Engineer: A leucine on one strand of our target, a bacterial GIY-YIG domain-containing protein, lies against two hydrophobic side chains from a nanobody's CDR3.

The target sequence is MRCFLYILKSLKDQEYYIGIAEDVEKRLKQHNAGKTFSTRSRRPFLLIYEEEHPTREAARKREMFLKSYAGVKEKRKIVNRIKNIGL

The starting nanobody is QVQLQESGGGLVQAGGSLRLSCAASEHISSPSDLGWFRQAPGKEREFVAAILWSDEKPYYADSVKGRFTISRDNAKRTQYLQMSSLKPEDTAVYYCAAVRRRRRGSISYLIFYWGQGTQVTVSS

Structure prediction before any mutation:
Amino acid sequence: MRCFLYILKSLKDQEYYIGIAEDVEKRLKQHNAGKTFSTRSRRPFLLIYEEEHPTREAARKREMFLKSYAGVKEKRKIVNRIKNIGL
Amino acid sequence: QVQLQESGGGLVQAGGSLRLSCAASEHISSPSDLGWFRQAPGKEREFVAAILWSDEKPYYADSVKGRFTISRDNAKRTQYLQMSSLKPEDTAVYYCAAVRRRRRGSISYLIFYWGQGTQVTVSS
């Protein structure tokens, strides 16, 4: 079953949140409704990026990479693309 | 391609009110992420208010909560920012923004459209 890697931007603190979900729309609604403790204080969030993967395992591997030191350049490349479009 | 045009800025005394409008050149899918940002001299652009497509409800920066109200009229392709109880600290160029989602293969990302900005000056 396909799964998505997604990146949110907090409009409160301007920092990013990386996650995975099979239904990104539902997950985003849960974040903005305050149903996720770790992100509740950072609301609201804007969905800035999503990336489809064929399996949850593939999406999790991508997530772990982007959260790691080894993935810092790739994460910055994704984020800078959004900044260059005018955010 | 979406073009945004702000109006309604100006000079107002502290405690006063202004209503900003933002008209879009074409229909933006509803629900859509629409919002207002502002930039004071020497500061970074900051979030003011938005209506997010995820739940279609308004969100506000803490500094304006209770004083500003965002709304939209989809038939007119216009969003509004009603500003009340204005303070000198609200002095800034106000920008409206709209977002459009772009898909490219297995990747989706946002493209932001910005207006040119409207000056709001609040005198003490």

Analyst: That is target Leu46, numbering each chain sequentially, without an antibody scheme. All structures and binding effects here are computed, and none has been tested experimentally.

Engineer: In the binder's CDR2, Ser54 touches target Leu28 and hydrogen-bonds to Asn32. If Ser54→Val were built, would it beat the starting design?

Analyst: Most likely, yes, so it becomes the parent for further mutations. Valine gives up the hydrogen bond but rests against Glu25, Leu28 and Lys29 on a target helix. Their hydrocarbon portions probably suit a nonpolar partner.

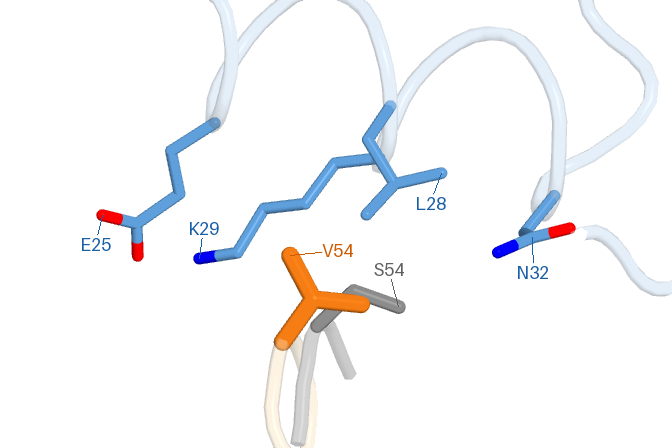
Ser54→Val is shown near target Glu25, Leu28, Lys29 and Asn32, with the old side chain gray, the new orange and the target's residues blue. These views use one predicted model apiece and draw its polar contacts as dashes; the text counts only contacts that most of the models share.

Engineer: Val54 sits on that helix, while CDR2's Leu52 only grazes target Asn32, Pro44, Phe45 and Leu46. Say whether Leu52→Pro with Val54→Leu hurts or helps.

Analyst: It hurts predicted binding badly, and the parent stays. No reliable pose emerges, so contacts cannot explain the loss, though proline may distort CDR2.

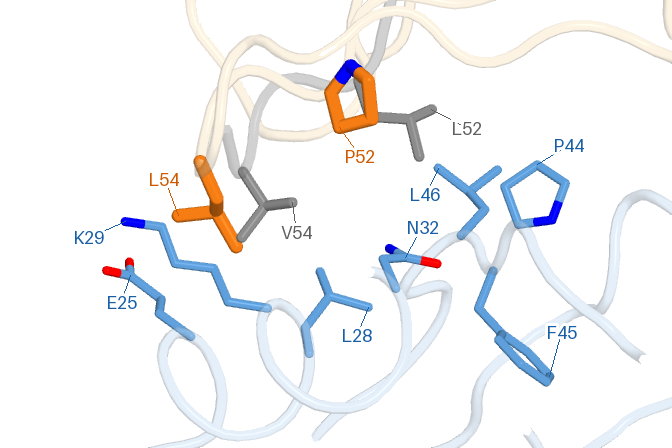
Leu52→Pro and Val54→Leu are shown with target Leu28, Asn32, Pro44 and Leu46.

Engineer: CDR1's Ser29 has no stable contact. CDR3's Leu110 lies against target Ile48 and pairs backbones with Ile48 and Lys83. Is binding better with Ser29→Phe and Leu110→Thr?

Analyst: Yes, it is predicted to be better, and both carry forward. Thr110 keeps the Ile48 contacts and hydrogen-bonds to target Leu47's backbone, though this model lacks the Lys83 bond. A small hydroxyl-bearing side chain may suit the strand's exposed backbone. Phe29 makes no lasting contact, but neither mutation is tested alone.

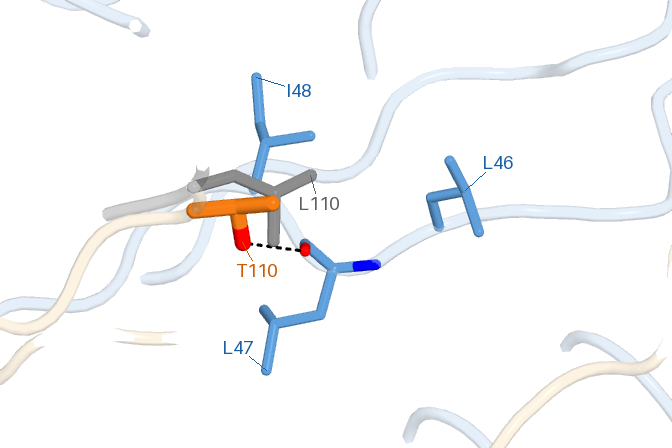
Leu110→Thr is shown beside target Leu46, Leu47 and Ile48.

Engineer: CDR2's Tyr59 rests on target Pro44, and CDR3's Ile107 on target Tyr49 and Glu51. Rank Tyr59→Leu plus Ile107→Lys against the parent.

Analyst: The parent is predicted to bind more strongly. Leu59 still reaches Pro44 and Lys107 reaches Tyr49, but the Glu51 contact goes, as does binder Arg101's hydrogen bond to target Leu47. Losing either the aromatic ring or the branched side chain could loosen the fit.

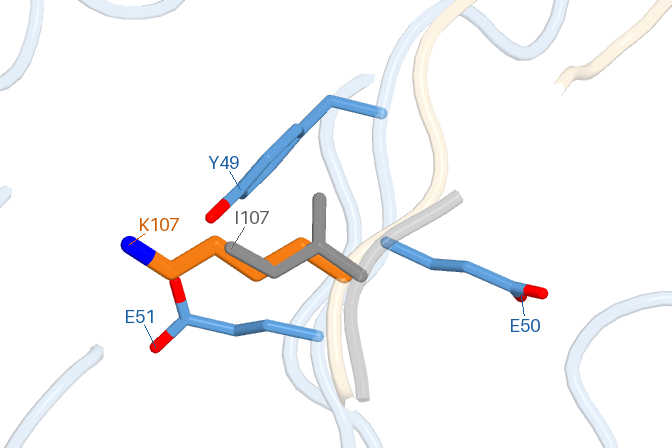
Ile107→Lys is shown beside target Tyr49, Glu50 and Glu51.

Engineer: Following Leu52→Tyr alone, which enlarges that lightly touching CDR2 residue, how does the binder compare?

Analyst: Its modeled binding is far worse. Tyrosine reaches target Leu28 and hydrogen-bonds to Phe45's backbone, but binder Val54 loses Leu28, and CDR3 loses contacts with target Leu47 and Lys83. The ring seems to gain its contacts at the expense of others.

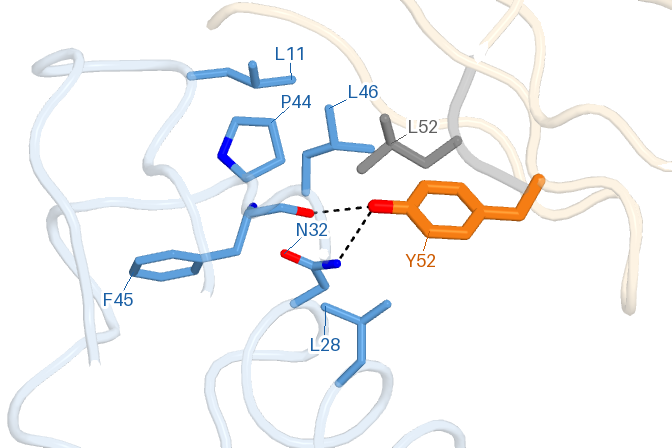
Leu52→Tyr is shown among target Leu28, Asn32, Pro44 and Phe45.

Engineer: Val54 touches target Leu28 and Lys29, and CDR3's Ser106 pairs backbones with target Glu52. I wonder how Val54→Ile with Ser106→Asp affects recognition.

Analyst: Predicted recognition is essentially unchanged, so the parent stays. Ile54 covers target Glu25, Leu28 and Lys29. Asp106 keeps the backbone bond but puts a negative charge near Glu52's. Both may be tolerated, or their effects may cancel.

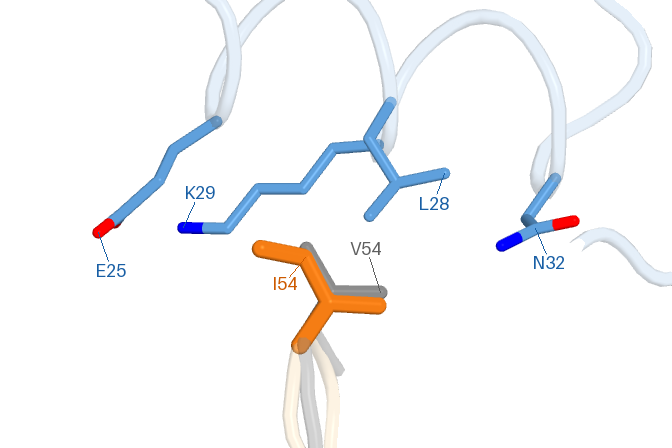
Val54→Ile is shown against target Glu25, Leu28 and Lys29.

Engineer: CDR2's Asp55, like Leu52, just brushes target Asn32. Would a mutant with Leu52→Tyr and Asp55→Thr beat the parent?

Analyst: Probably not; it is expected to fall far short. Tyr52 meets target Pro44 and bonds to Phae45's backbone, while Thr55 has no stable partner. Binder Val54 again loses target Leu28, suggesting that tyrosine disturbs the loop's seating.

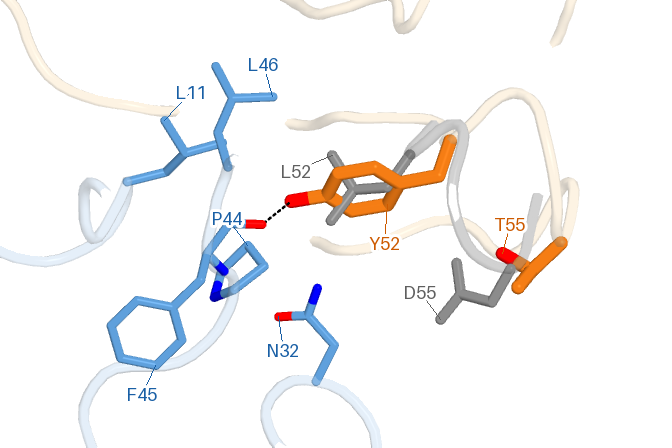
Leu52→Tyr and Asp55→Thr are shown near target Asn32, Pro44 and Phe45.

Engineer: In CDR3, Arg101 lies along target Leu47 and hydrogen-bonds to its backbone, while Tyr113 touches target Ile85. Does Arg101→Lys with Tyr113→Asn hurt or help?

Analyst: It hurts greatly in the prediction. Lys101 trades Leu47 for a salt bridge with target Glu50, Asn113 loses contact, and binder Phe112 loses its hold on target Ile82 and Lys83. One charge pair apparently cannot replace that packing and backbone bonding, though either mutation could be responsible.

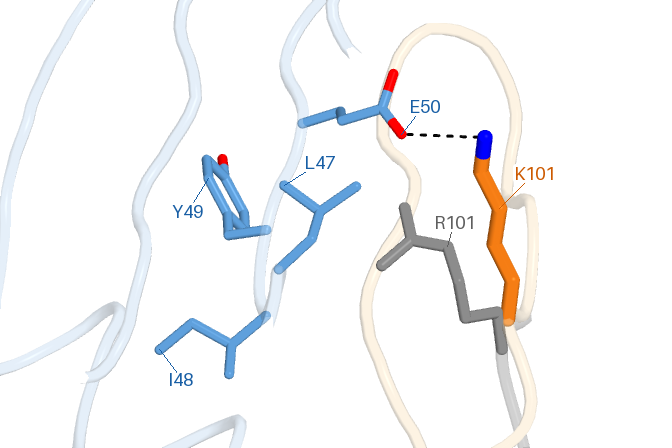
Arg101→Lys is shown beside target Leu47 through Glu50.

Engineer: CDR2's Trp53 leans on target Glu25, and CDR3's Tyr109 now only skims target Ile48 and Tyr49. Is binding better with Trp53→Lys and Tyr109→Gln?

Analyst: Yes, computed binding improves, and this mutant becomes the parent. Lys53 has no steady partner, Gln109 settles against target Lys83, and binder Val99 gains target Leu46. Slimmer glutamine may let CDR3 sit better, but the credit belongs to the pair.

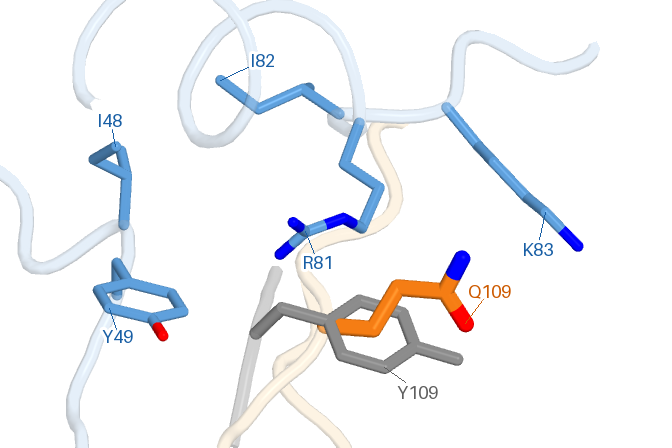
Tyr109→Gln is shown among target Ile48, Tyr49, Arg81 and Lys83.

Engineer: In this parent, Leu52 still makes glancing contacts and Ser106 still bonds to target Glu52. Which binds more strongly, the parent or Leu52→Tyr with Ser106→Asp?

Analyst: The parent, by a wide predicted margin. The pose shifts, neither new residue holds a contact, and binder Asp33, Phe37 and Val54 lose target Leu46, Leu11 and Glu25, respectively. Tyrosine is the likelier cause, given its effect alone.

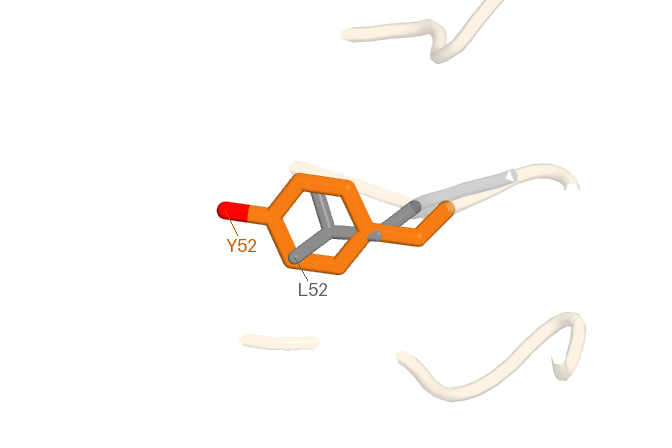
Leu52→Tyr is shown with the parent laid onto the mutant's pose.

Engineer: CDR1's Asp33 rests against target Leu46. Following Asp33→Ser, how does binding compare?

Analyst: It is predicted to be comparable, and Asp33 stays. Serine scarcely reaches Leu46, while binder Arg101 gains target Ile48 and framework Phe37 loses target Leu11. The aspartate's contact seems to contribute little.

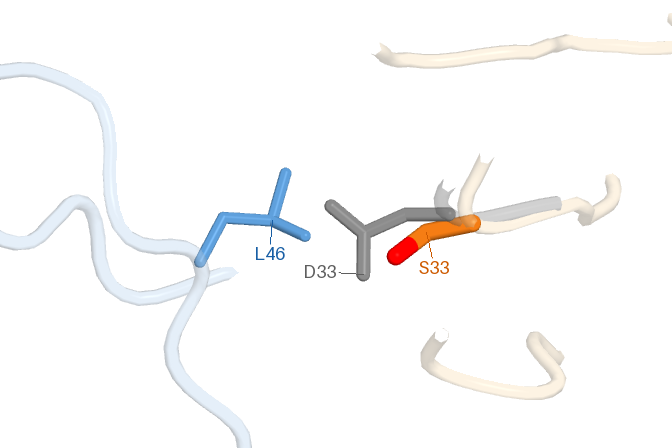
Asp33→Ser is shown beside target Leu46.

Engineer: Val54 covers target Glu25, Leu28 and Lys29. What does Val54→Gln do to recognition?

Analyst: Recognition suffers in the model. Glutamine keeps Lys29 and hydrogen-bonds to target Asn32, but leaves Glu25 and Leu28. As with the original serine, bonding to Asn32 appears less valuable than broad nonpolar contact with the helix.

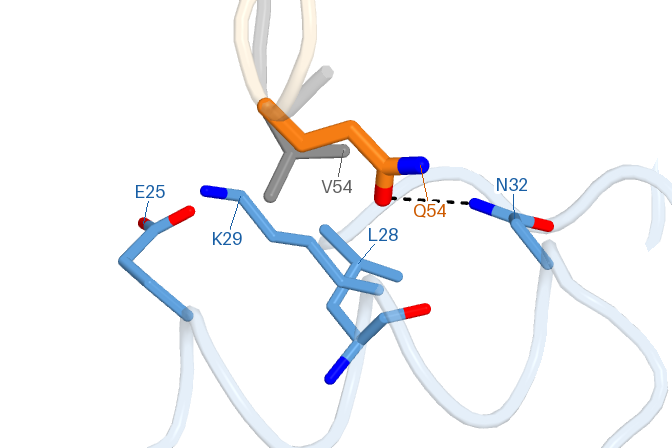
Val54→Gln is shown with target Glu25, Leu28, Lys29 and Asn32.

Engineer: Suppose Leu52→Pro were built alone, replacing the leucine that skims target Pro44 and its neighbors. Would it beat the parent?

Analyst: Probably not; predicted binding is far weaker. Proline makes no stable contact. Since leucine touches so little, it may matter mainly for CDR2's shape, which rigid proline and bulky tyrosine could each upset.

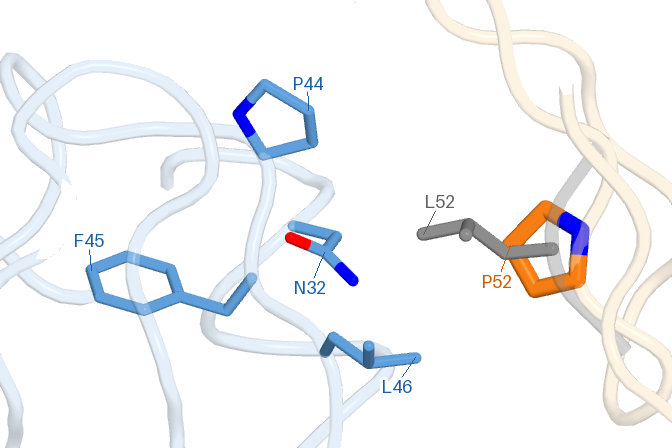
Leu52→Pro is shown near target Asn32, Pro44, Phe45 and Leu46.

Engineer: CDR3's Phe112 nestles among target Leu46, Ile82 and Asn84, pairing backbones with Lys83 and Ile85. Say whether Phe112→Tyr hurts or helps.

Analyst: Neither, by the prediction, so phenylalanine stays. Tyrosine keeps all those contacts, suggesting that the ring does the work and the hydroxyl is merely accommodated.

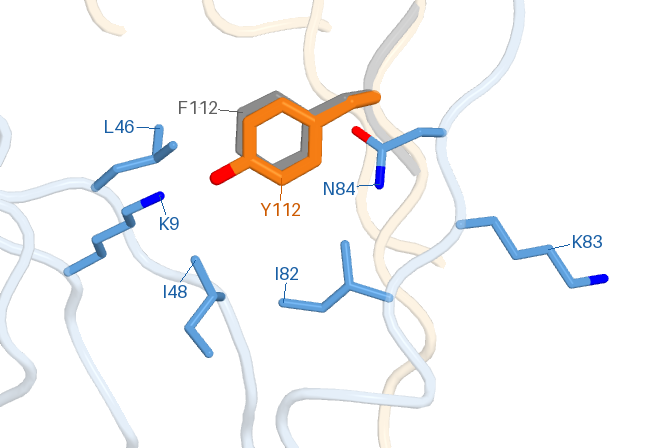
Phe112→Tyr is shown among target Leu46, Ile82, Lys83 and Asn84.

Engineer: Binder Tyr59 touches target Asn32 and Pro44, and Phe112 spans Leu46 and Ile82. Does Tyr59→Phe with Phe112→Leu bind better?

Analyst: No, it is expected to bind worse. Phe59 keeps both partners. Leu112 retains the backbone bonds and target Asn84 but loses Leu46 and Ile82. That points toward the missing ring, although the mutation at 59 may contribute.

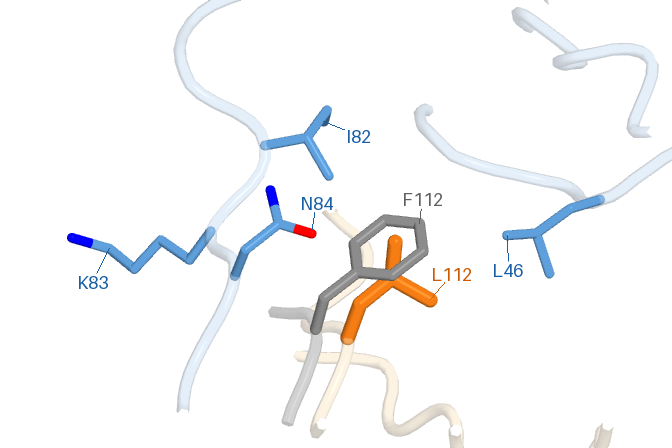
Phe112→Leu is shown with target Leu46, Ile82 and Asn84.

Engineer: Rank Phe112→Pro, at that same packed and backbone-paired position, against the parent.

Analyst: The parent binds more strongly in the model. Proline touches target Ile85 and Leu87 instead, and both backbone bonds vanish. With no amide hydrogen or aromatic ring, it probably cannot fill either of phenylalanine's roles.

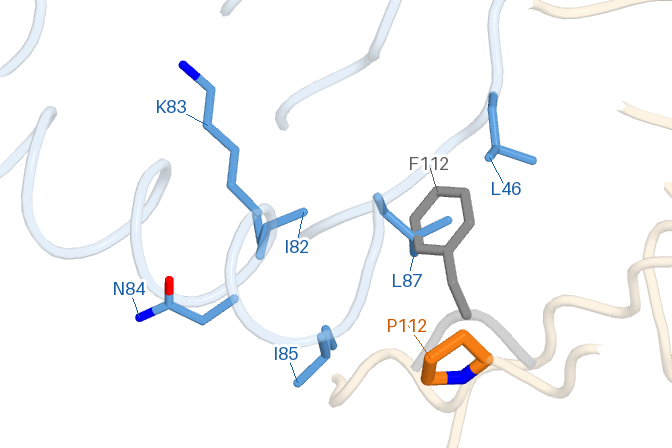
Phe112→Pro is shown near target Leu46, Lys83, Ile85 and Leu87.

Engineer: Val54 lies on the target helix. Binder Thr110 now touches target Ile48 and Ile82 and bonds to the backbones of Ile48 and Lys83. Following Val54→Asp and Thr110→Arg, how does binding compare?

Analyst: It is predicted to be far worse, with no dependable pose to explain why. Aspartate might repel target Glu25, and arginine might be too long for threonine's place.

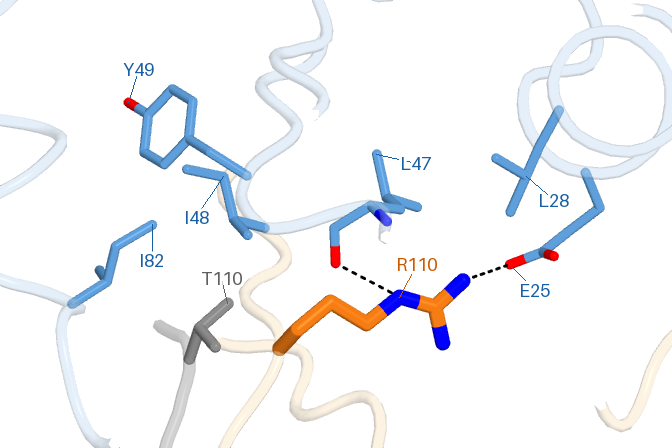
Thr110→Arg is shown with target Leu47, Ile48, Tyr49 and Ile82.

Engineer: Binder Ser106 pairs with target Glu52, and Phe112 with target Lys83 and Ile85. I wonder how recognition responds to Ser106→Gly with Phe112→Asp.

Analyst: Predicted recognition suffers. Gly106 keeps its backbone bond, but Asp112 only brushes the target's C-terminal stretch. A short, charged side chain is probably a poor partner for target Leu46 and Ile82, though glycine's flexibility could also cost something.

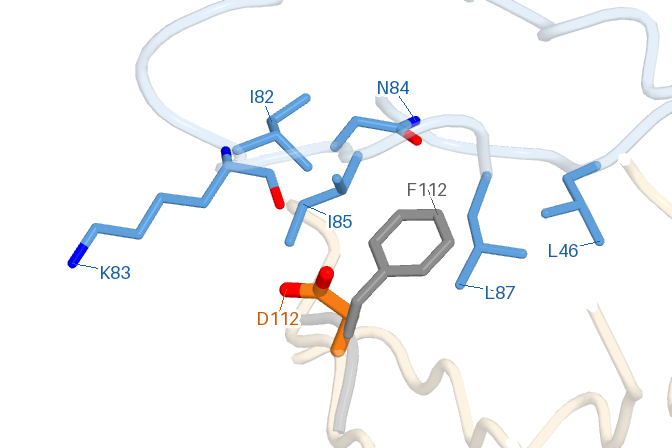
Phe112→Asp is shown near target Leu46, Ile82, Lys83 and Ile85.

Engineer: Binder Gln109 rests on target Lys83, and Tyr113 on target Ile85. Would Gln109→Lys with Tyr113→Val beat the parent?

Analyst: Probably not; it falls far short in the prediction. Lys109 brings positive charge near target Arg81, Val113 loses contact, and some CDR2 packing goes too. Repulsion and lost coverage of Ile85 are both plausible causes.

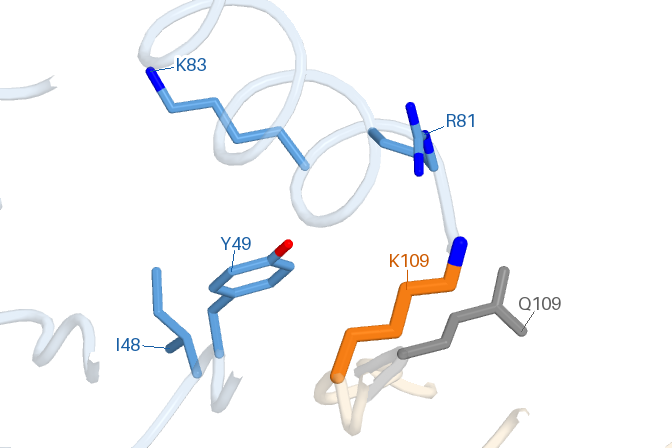
Gln109→Lys is shown among target Ile48, Tyr49, Arg81 and Lys83.

Engineer: Which design comes out best overall?

Analyst: The one carrying Ser29→Phe, Trp53→Lys, Ser54→Val, Tyr109→Gln and Leu110→Thr. It has a confidently modeled interface and is predicted to bind far better than the start.

Its sequence is QVQLQESGGGLVQAGGSLRLSCAASEHIFSPSDLGWFRQAPGKEREFVAAILKVDEKPYYADSVKGRFTISRDNAKRTQYLQMSSLKPEDTAVYYCAAVRRRRRGSISQTIFYWGQGTQVTVSS

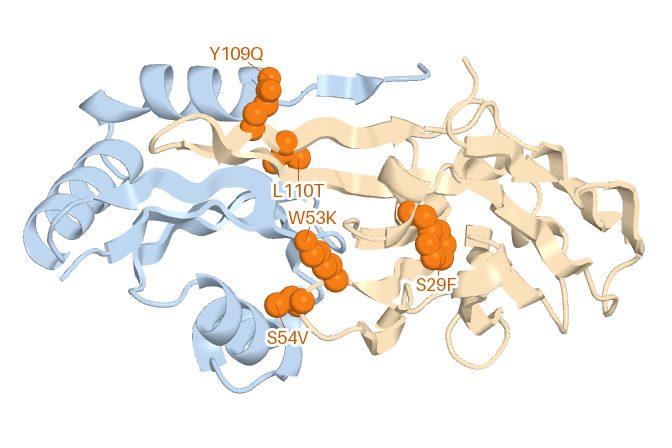
The final complex is shown with the target pale blue, the binder pale orange and the changed side chains as orange spheres.

Engineer: What does this target want from a binder?

Analyst: The predictions favor a CDR3 that pairs backbones with two target stretches: binder Ser106 and Ser108 with Glu52 and Glu50, then Thr110, Phe112 and framework Trp114 with Lys83 and Ile85. They favor an aromatic ring at 112, against target Leu46 and Ile82. Paired mutations lend weaker support to binder Arg101, Ile107, Gln109, Thr110 and Tyr113. Binder Arg103 forms salt bridges with target Glu50 and Glu52, and framework Phe37 and Phe47 cover target Leu11, though none of these is varied.

In CDR2, they favor leucine at 52 and a branched nonpolar residue at 54, valine or perhaps isoleucine. They argue against proline or tyrosine at 52, polar residues at 54 and nonaromatic residues at 112, and more tentatively against positive charge at 109 or 110 and small side chains at 113.